A nanobody against a Micromonospora deaminase-reductase domain protein

The starting design was a nanobody that sat with all three CDR loops against a patch of loops and helices on its target, a bacterial bifunctional deaminase-reductase C-terminal domain-containing protein from Micromonospora.

The target: MRKLVYYIATTLDGFIAGPDGADPTGPGGFWPVPDDYLHHLVSEYPETLPGPARQAFGITDQGSRFDTVLEGRHSYEVGLKAGVTDAYPHLRHLVFSRTLGSSPDPAVEVIGQDPIATVRELKRHDGKDVWVIGGGALAGALYPEIDQLIIKLAPLTIGAGIPLFGRDAVFTPRTWRLTDHTVLDSGALFLTYTRTQTGNEPA

The starting nanobody: QVQLVESGGALVQPGGSLRLSCAASGFTVKLQNMRWYRQAPGKEREWVAGMYVFYGSISYEDSVKGRFTISRDDARNTVYLQMNSLKPEDTAVYYCNVAYSEDYWGQGTQVTVSS

Co-folded model of the target and the binder:
Amino acid sequence: MRKLVYYIATTLDGFIAGPDGADPTGPGGFWPVPDDYLHHLVSEYPETLPGPARQAFGITDQGSRFDTVLEGRHSYEVGLKAGVTDAYPHLRHLVFSRTLGSSPDPAVEVIGQDPIATVRELKRHDGKDVWVIGGGALAGALYPEIDQLIIKLAPLTIGAGIPLFGRDAVFTPRTWRLTDHTVLDSGALFLTYTRTQTGNEPA
Amino acid sequence: QVQLVESGGALVQPGGSLRLSCAASGFTVKLQNMRWYRQAPGKEREWVAGMYVFYGSISYEDSVKGRFTISRDDARNTVYLQMNSLKPEDTAVYYCNVAYSEDYWGQGTQVTVSS
């Protein structure tokens, strides 16, 4: 059925952002964005680019993987600081926050409730997969419900920052099966890991 | 083979204007985050302005807001910095930058604001 997919860039040493949590590709950013990486995003993950980038690159492909994007308030504020109230008008866009109040954009749904319950309800309905864009805190809160990781591994270390599942993640080991990979000439890797099924199989 | 070549630096009087150019080769300017930096004598290189692709944003260091404008010409694969109301403290070598696979820098162009 629908999968919850954590699709995010990380450093070799497991960080999704620097210590301040700011957009690592924005002002003051440090994350390289080579052409082969961008080309791969455009060709394989066109729905994961924000609206302004889609317009600049001439992307009309709505994408085949995701119809819904979930993000935490801090992640959403990156776009707001750039003057973009809905970076994903081509997707159903949900922002989890107890403090934001009313949405600054009628096309963006603000959810003040339990992310786990929301995701379980989304999974009961038909659709394409659900994309968790971030940040680490939301991904950590959704950890039990994540079915697939798509890791955009950058050839970069930063030594400190926001870990993949946030600063407050609970020690919970899990194994994942590598189900797809792409190696780019720039040294970036796209790695798809699918949650392993454990225990008995139903007949 | 990424190259950045700055030009347009000159001596100008306070209150004057200049337009700097950064001609790029080996990559497509409109698909990358492009930045201007400057370095005054005896100081660290400091960020001045940037164009950021994913959200389509433009950002400026506070002391140049309202006086400097970053722009690009996609057909020429060139980034510009229009500098108006120039002050003596704007005197520096100005560098163009792209964080492509690694940081690439031009050779710089000298701007001098003096009577």

Numbering ran sequentially along each chain, not by an antibody scheme. CDR2 laid Phe54 and Tyr55 on largely nonpolar surface around the target's Pro50, while CDR1 and CDR3 hydrogen-bonded to the target's Val33 and Asp35. All structures and outcomes here were computed, not measured, and real binding may differ.

1. The first candidate changed tyrosine 55 to arginine in CDR2, where the ring had rested on the target's Pro50, Val78, Gly79, Ala82, Val84 and Ala87. So, arginine versus the running best, our starting design: far weaker predicted binding. The model could not place this binder reliably, perhaps because a long, charged side chain suited that nonpolar patch poorly.

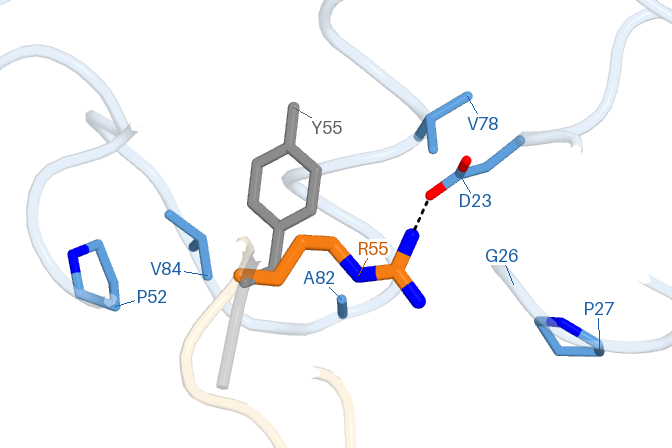
Tyrosine 55 (gray) to arginine (orange), with target residues including Val78, Ala82 and Val84 in blue. Throughout, dashed lines are the polar contacts of just the one model drawn; the discussion ignores those that don't recur across predictions.

2. Next came tyrosine 52 to phenylalanine, at a CDR2 position lying against the target's Gly26 and Pro27. With this change, the binder ranked above the running best in prediction, and replaced it. The ring kept both contacts, although the binder's Arg35 lost a hydrogen bond to the target's Gly29. Possibly the hydroxyl had been costly to bury; the contacts alone did not explain the gain.

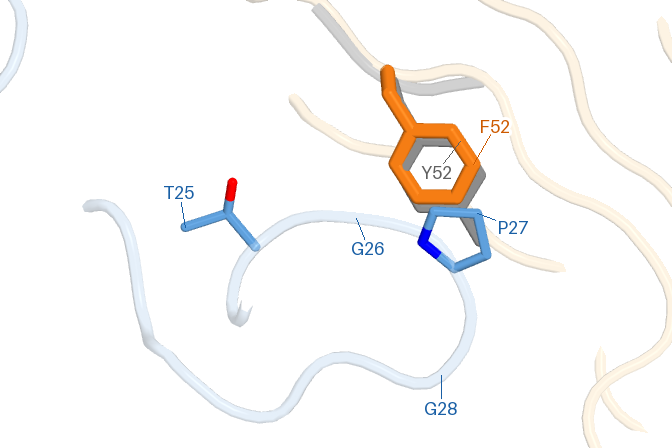
Tyrosine 52 to phenylalanine, beside the target's Gly26 and Pro27.

3. In CDR3, this candidate combined alanine 99 to serine, tyrosine 100 to phenylalanine and serine 101 to tryptophan. Ala99 and Tyr100 had bonded backbone to backbone with the target's Val33, Tyr100 had also held its Asp35, and Ser101 had hardly made contact. The predicted interaction was weakened. Trp101 reached widely, as far as the target's Pro155 and Ser186, but the hydrogen bonds from positions 99 and 100 disappeared, which may have outweighed the added surface.

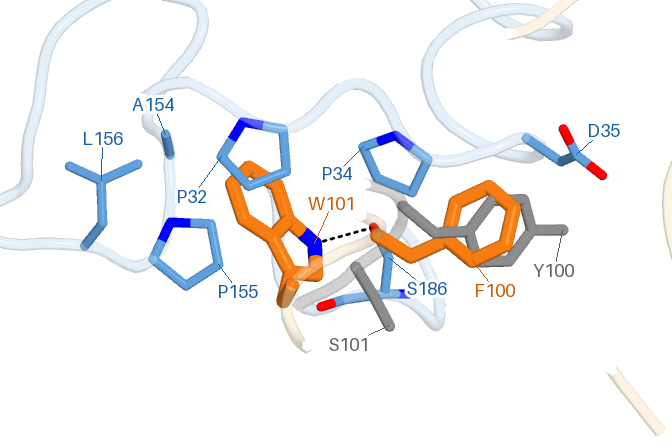
Serine 101 to tryptophan and tyrosine 100 to phenylalanine, near the target's Pro34, Pro155 and Ser186.

4. In CDR1, glutamine 32 to asparagine shortened a residue that had hydrogen-bonded to the target's Asp35 and Val33 backbone. Against the running best, this variant was expected to bind far more weakly. Asn32 only grazed those partners, and the binder's Ala99 lost its bond to Val33 too. The amide apparently needed glutamine's reach.

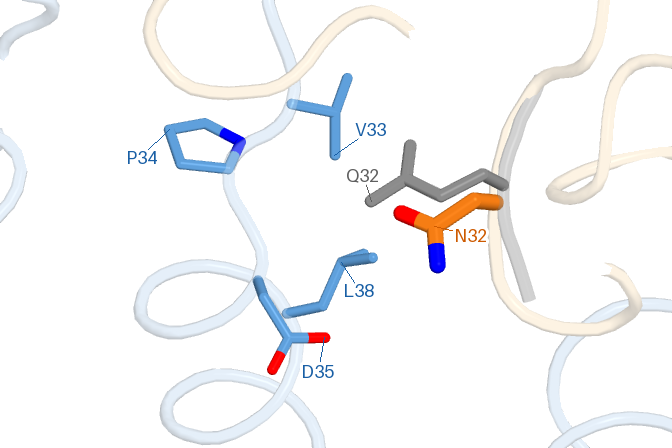
Glutamine 32 to asparagine, with the target's Val33, Asp35 and Leu38.

5. Valine 53 to threonine in CDR2 came with tyrosine 100 to glutamate and serine 101 to phenylalanine. Val53 had touched the target's Phe57, Tyr100 had bonded to its Val33 and Asp35, and Ser101 had skimmed its prolines. The prediction put this candidate far below the running best. No dependable arrangement emerged, so repulsion between glutamate and the target's Asp35 was only one possible cause.

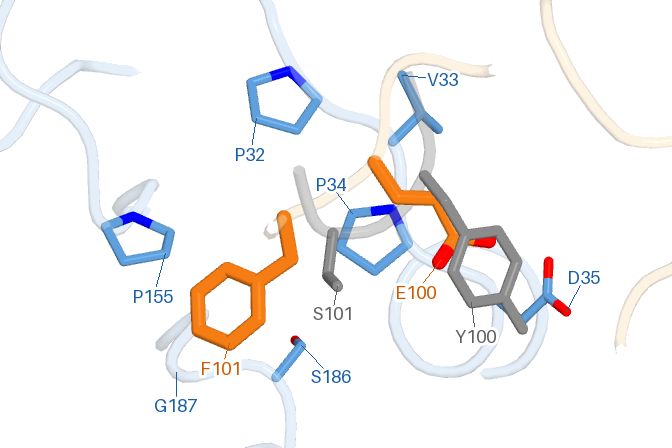
Tyrosine 100 to glutamate and serine 101 to phenylalanine, near the target's Pro32, Pro34 and Asp35.

6. Another CDR3 candidate joined alanine 99 to leucine, tyrosine 100 to asparagine and aspartate 103 to alanine. Ala99 and Tyr100 had bonded along the target's Val33 to Asp35 stretch, while Asp103 had no lasting contact. The modelled interaction was strengthened, and all three changes were carried forward. Leu99 settled against the target's Phe30, Trp31 and Pro32, Asn100 added a bond to its Asp35 backbone, and Ala103 stayed clear. Both packing and hydrogen bonding plausibly helped, though their shares could not be separated here.

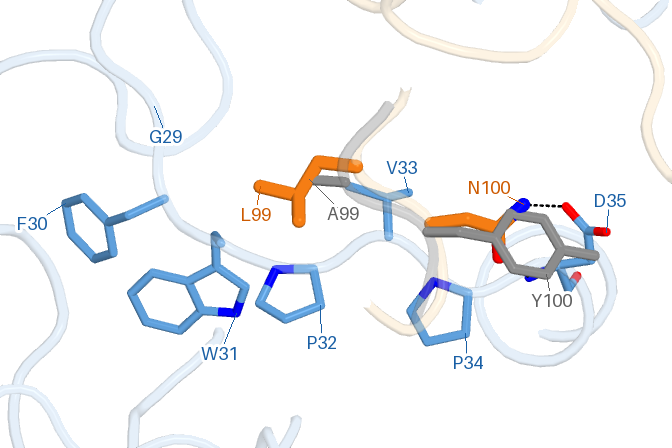
Tyrosine 100 to asparagine and alanine 99 to leucine, along the target's Gly29 to Asp35.

7. Back in CDR2, valine 53 to leucine lengthened a side chain that had touched the target's Phe57. So, leucine versus the running best: tighter predicted binding, and the change was kept. Leu53 also reached the target's Leu38 and Ala53, and the binder's Leu31 picked up the target's Ala56. The extra carbon probably filled nonpolar space among these helical residues.

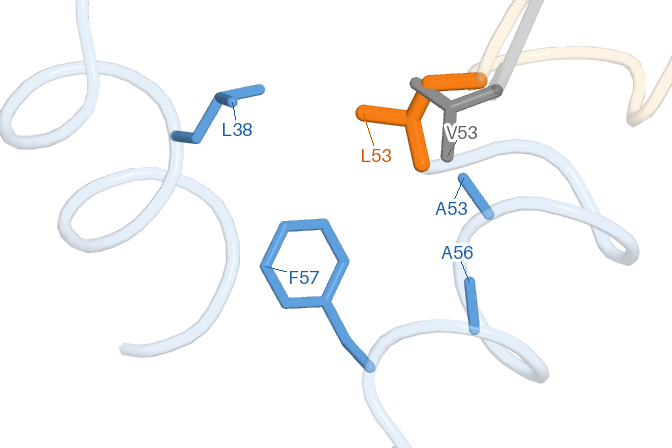
Valine 53 to leucine, among the target's Leu38, Ala53, Ala56 and Phe57.

8. Serine 59 to alanine removed a hydroxyl from a CDR2 residue that only brushed the target's Pro27. The binder was predicted to rank alongside the running best, which stayed unchanged. Alanine's contact was just as faint, suggesting that the hydroxyl had contributed little.

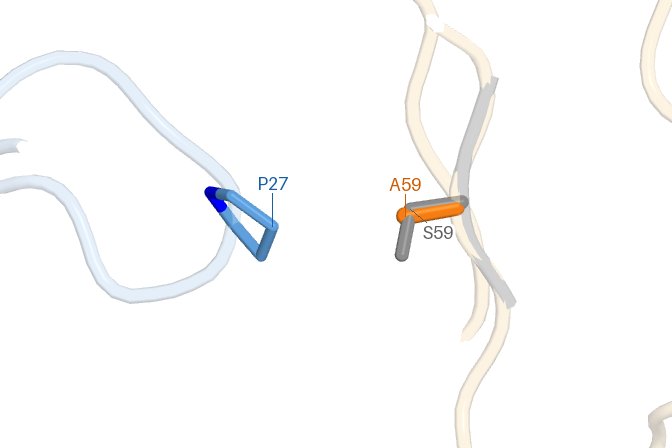
Serine 59 to alanine, near the target's Pro27.

9. This candidate spanned all three loops: leucine 31 to phenylalanine, phenylalanine 54 to valine and serine 101 to histidine. Leu31 had touched the target's Ala56 and Phe57, and Ser101 its Pro34. Phe54 had nestled among its Thr25, Val33, Leu38, Leu49 and Pro50, with a backbone bond to its Ala53. The computed interaction was greatly weakened. Val54 retained only Pro50, Phe31 only Phe57, and His101 still met Pro34. Emptying the Phe54 pocket seemed the likeliest cause, though it was not isolated.

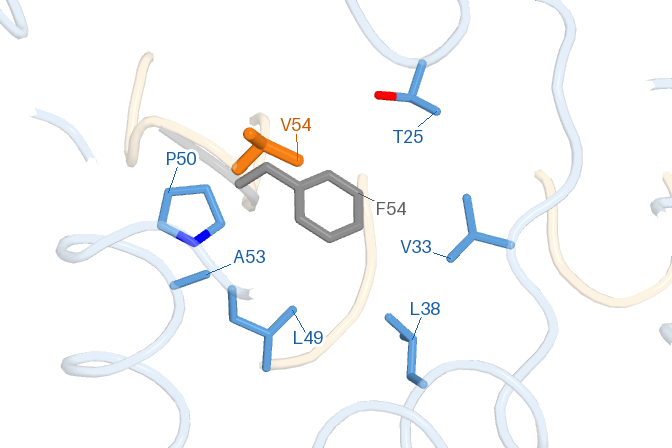
Phenylalanine 54 to valine, with the target's Leu38, Leu49 and Pro50.

10. Leucine 99 to methionine altered the CDR3 residue lying on the target's Phe30, Trp31 and Pro32. This variant and the running best were expected to bind about equally, so leucine stayed. Methionine kept those contacts and a backbone bond to the target's Val33. Despite some losses elsewhere, it appeared to fill the same role.

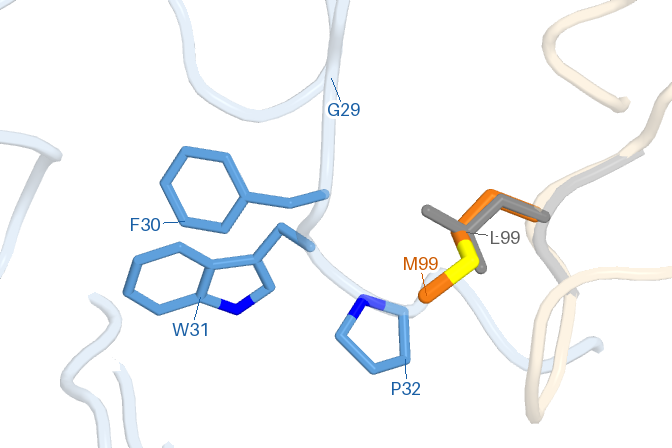
Leucine 99 to methionine, against the target's Phe30, Trp31 and Pro32.

11. Next door, asparagine 100 to phenylalanine replaced a residue hydrogen-bonded to both side chain and backbone of the target's Asp35. With phenylalanine, the binder fell below the running best in prediction. The backbone bond to the target's Val33 survived, and the ring leaned on Pro34 and Asp35, but the bonds to Asp35 were gone. Packing seemed a poor substitute for them.

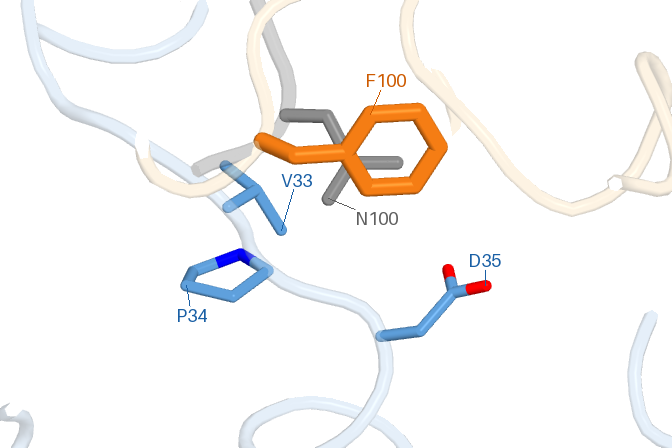
Asparagine 100 to phenylalanine, beside the target's Val33, Pro34 and Asp35.

12. Phenylalanine 54 to isoleucine exchanged the CDR2 ring surrounded by the target's Thr25, Val33, Leu38, Leu49 and Pro50. In the model, the interaction was weakened. Isoleucine reached only Pro50, just as valine had. Being hydrophobic was apparently not enough without the ring's size and shape.

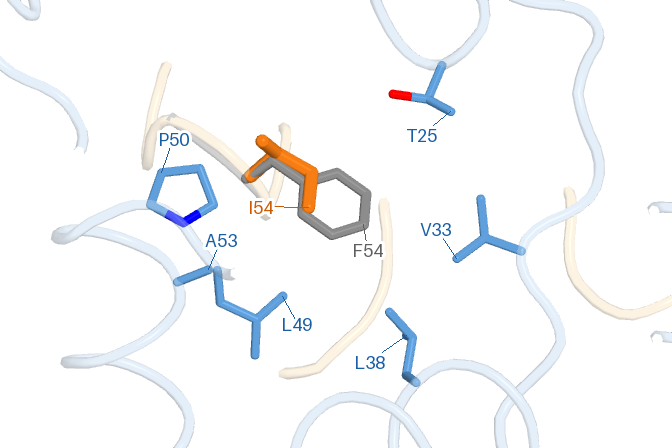
Phenylalanine 54 to isoleucine, with the target's Leu38, Leu49 and Pro50.

13. Here glycine 26 to asparagine in CDR1 accompanied serine 57 to histidine in CDR2 and asparagine 100 to tryptophan. Gly26 had grazed the target's Asp35, Asn100 had bonded to it, and Ser57 had touched the target's Ala82. Versus the running best, predicted binding was weaker. Asn26 made no stable contact, His57 kept Ala82, and Trp100 traded the Asp35 bonds for packing. That echoed phenylalanine at position 100 and may have explained the decline.

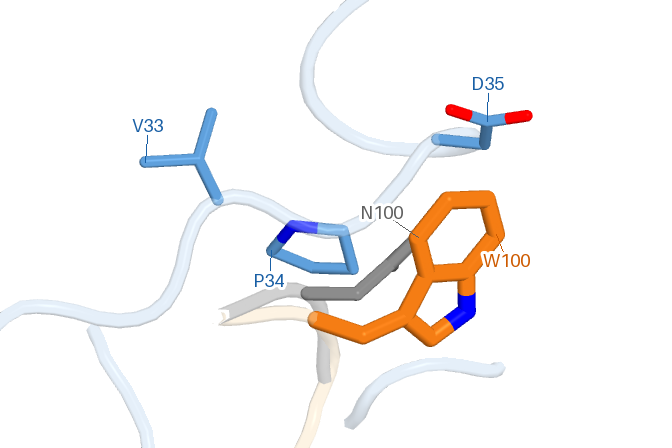
Asparagine 100 to tryptophan, beside the target's Val33, Pro34 and Asp35.

14. Serine 101 to alanine trimmed a CDR3 residue resting on the target's Pro34. The prediction placed it level with the running best, and serine was retained. Alanine made the same contact, so the hydroxyl looked dispensable.

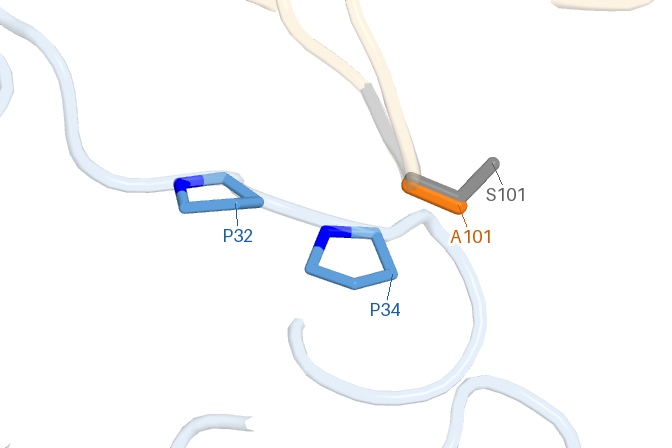
Serine 101 to alanine, near the target's Pro32 and Pro34.

15. Tyrosine 55 to phenylalanine took the hydroxyl off the CDR2 ring covering the target's patch around Val78, Ala82 and Val84. The modelled interaction was preserved, and tyrosine stayed. Phenylalanine kept every contact, consistent with nonpolar packing that did not depend on the hydroxyl.

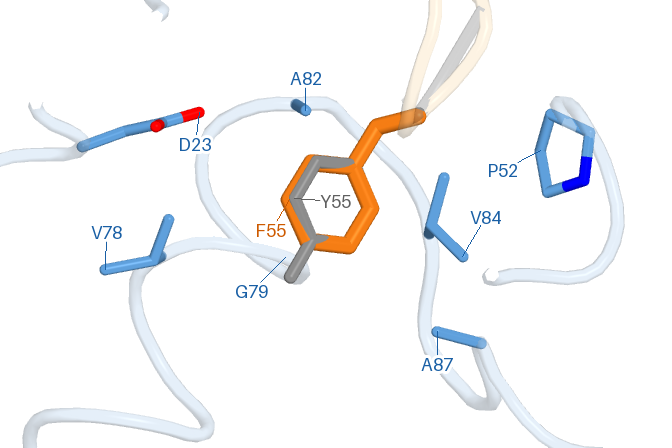
Tyrosine 55 to phenylalanine, against the target's Val78, Ala82, Val84 and Ala87.

16. This candidate combined phenylalanine 27 to tyrosine in CDR1, leucine 53 to valine and leucine 99 to isoleucine. Phe27 had scarcely met the target's Asp35, Leu53 had bridged its Leu38, Ala53 and Phe57, and Leu99 had covered its Phe30 to Pro32. So, this variant versus the running best: far weaker predicted binding. Tyr27 had no persistent partner, Val53 kept only Phe57, and Ile99 lost the target's Trp31 and the Val33 backbone bond. Undoing the gain at position 53 probably hurt, and isoleucine's branching near the backbone may have added to it.

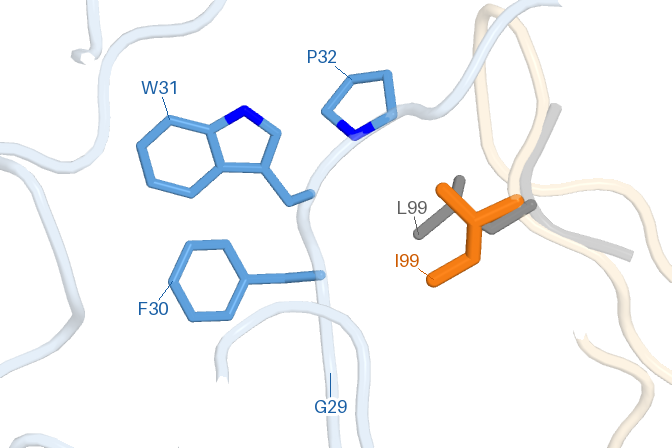
Leucine 99 to isoleucine, with the target's Phe30, Trp31 and Pro32.

17. Glycine 26 to arginine put a charge in CDR1, where glycine had only skirted the target's Asp35. With arginine, the binder was expected to rank beside the running best, which kept glycine. Arg26 hardly met Asp35 either, so the opposite charges apparently formed no useful salt bridge.

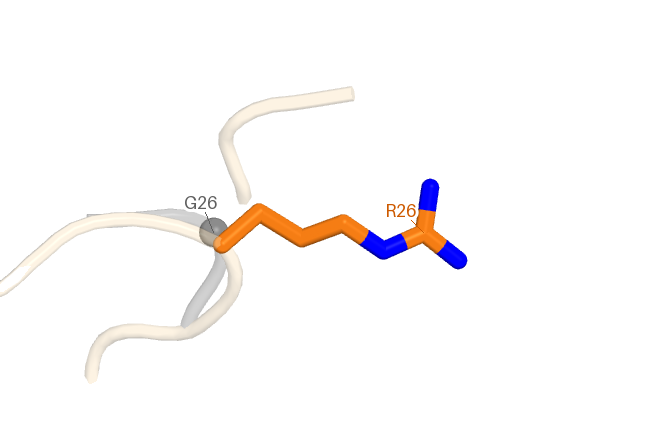
Glycine 26 to arginine, with no target residue close enough to be drawn.

18. Tyrosine 55 to threonine shrank the CDR2 residue spread over the target's Pro50 and the patch from Val78 to Ala87. The predicted interaction was about preserved, and tyrosine again stayed. Threonine touched only the target's Ala82 and Val84, and neighbouring binder residues lost contacts too. Those losses left the tie unexplained, but a ring seemed unnecessary here.

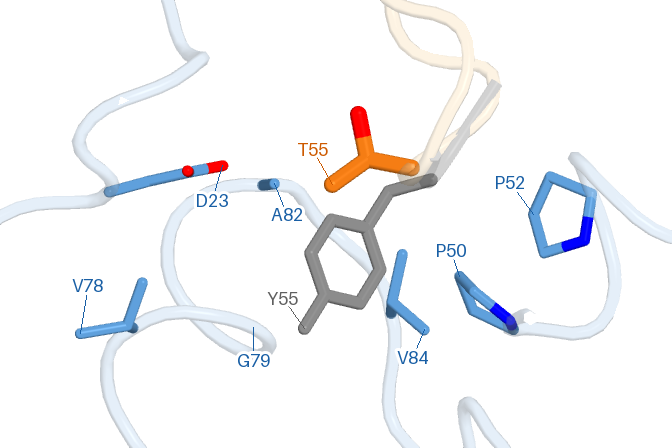
Tyrosine 55 to threonine, near the target's Pro50, Val78, Ala82 and Val84.

The best design overall was candidate 7, carrying tyrosine 52 to phenylalanine, valine 53 to leucine, alanine 99 to leucine, tyrosine 100 to asparagine and aspartate 103 to alanine. It had a confidently modelled interface and was predicted to bind far better than the start.

Its sequence: QVQLVESGGALVQPGGSLRLSCAASGFTVKLQNMRWYRQAPGKEREWVAGMFLFYGSISYEDSVKGRFTISRDDARNTVYLQMNSLKPEDTAVYYCNVLNSEAYWGQGTQVTVSS

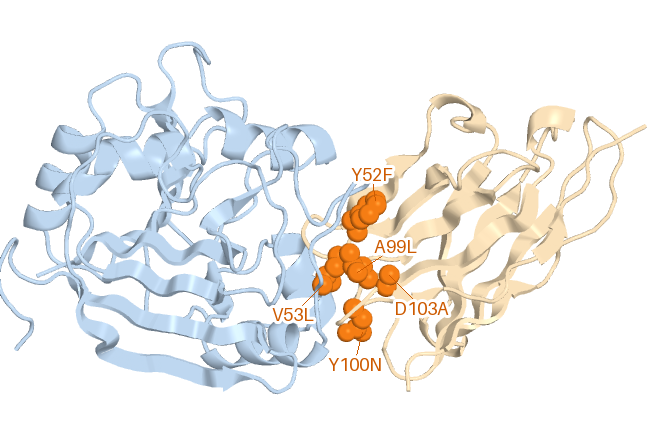
The whole final complex, with the target pale blue, the binder pale orange and side chains that differ from the start as orange spheres.

So what did this target want? In the binder's CDR2, the predictions favored nonpolar side chains that fitted closely: phenylalanine at 52, leucine at 53, and phenylalanine rather than a smaller branched residue at 54. Along the target's Phe30 to Asp35, they favored leucine or methionine at binder position 99, with glutamine at 32 and asparagine at 100 supplying hydrogen bonds. Binder position 55 accepted tyrosine, phenylalanine or threonine, and single changes at 26, 59 and 101 made little predicted difference. The predictions argued against arginine at 55, a shorter amide at 32, and giving up the hydrogen bonds to the target's Asp35 for aromatic bulk at 100.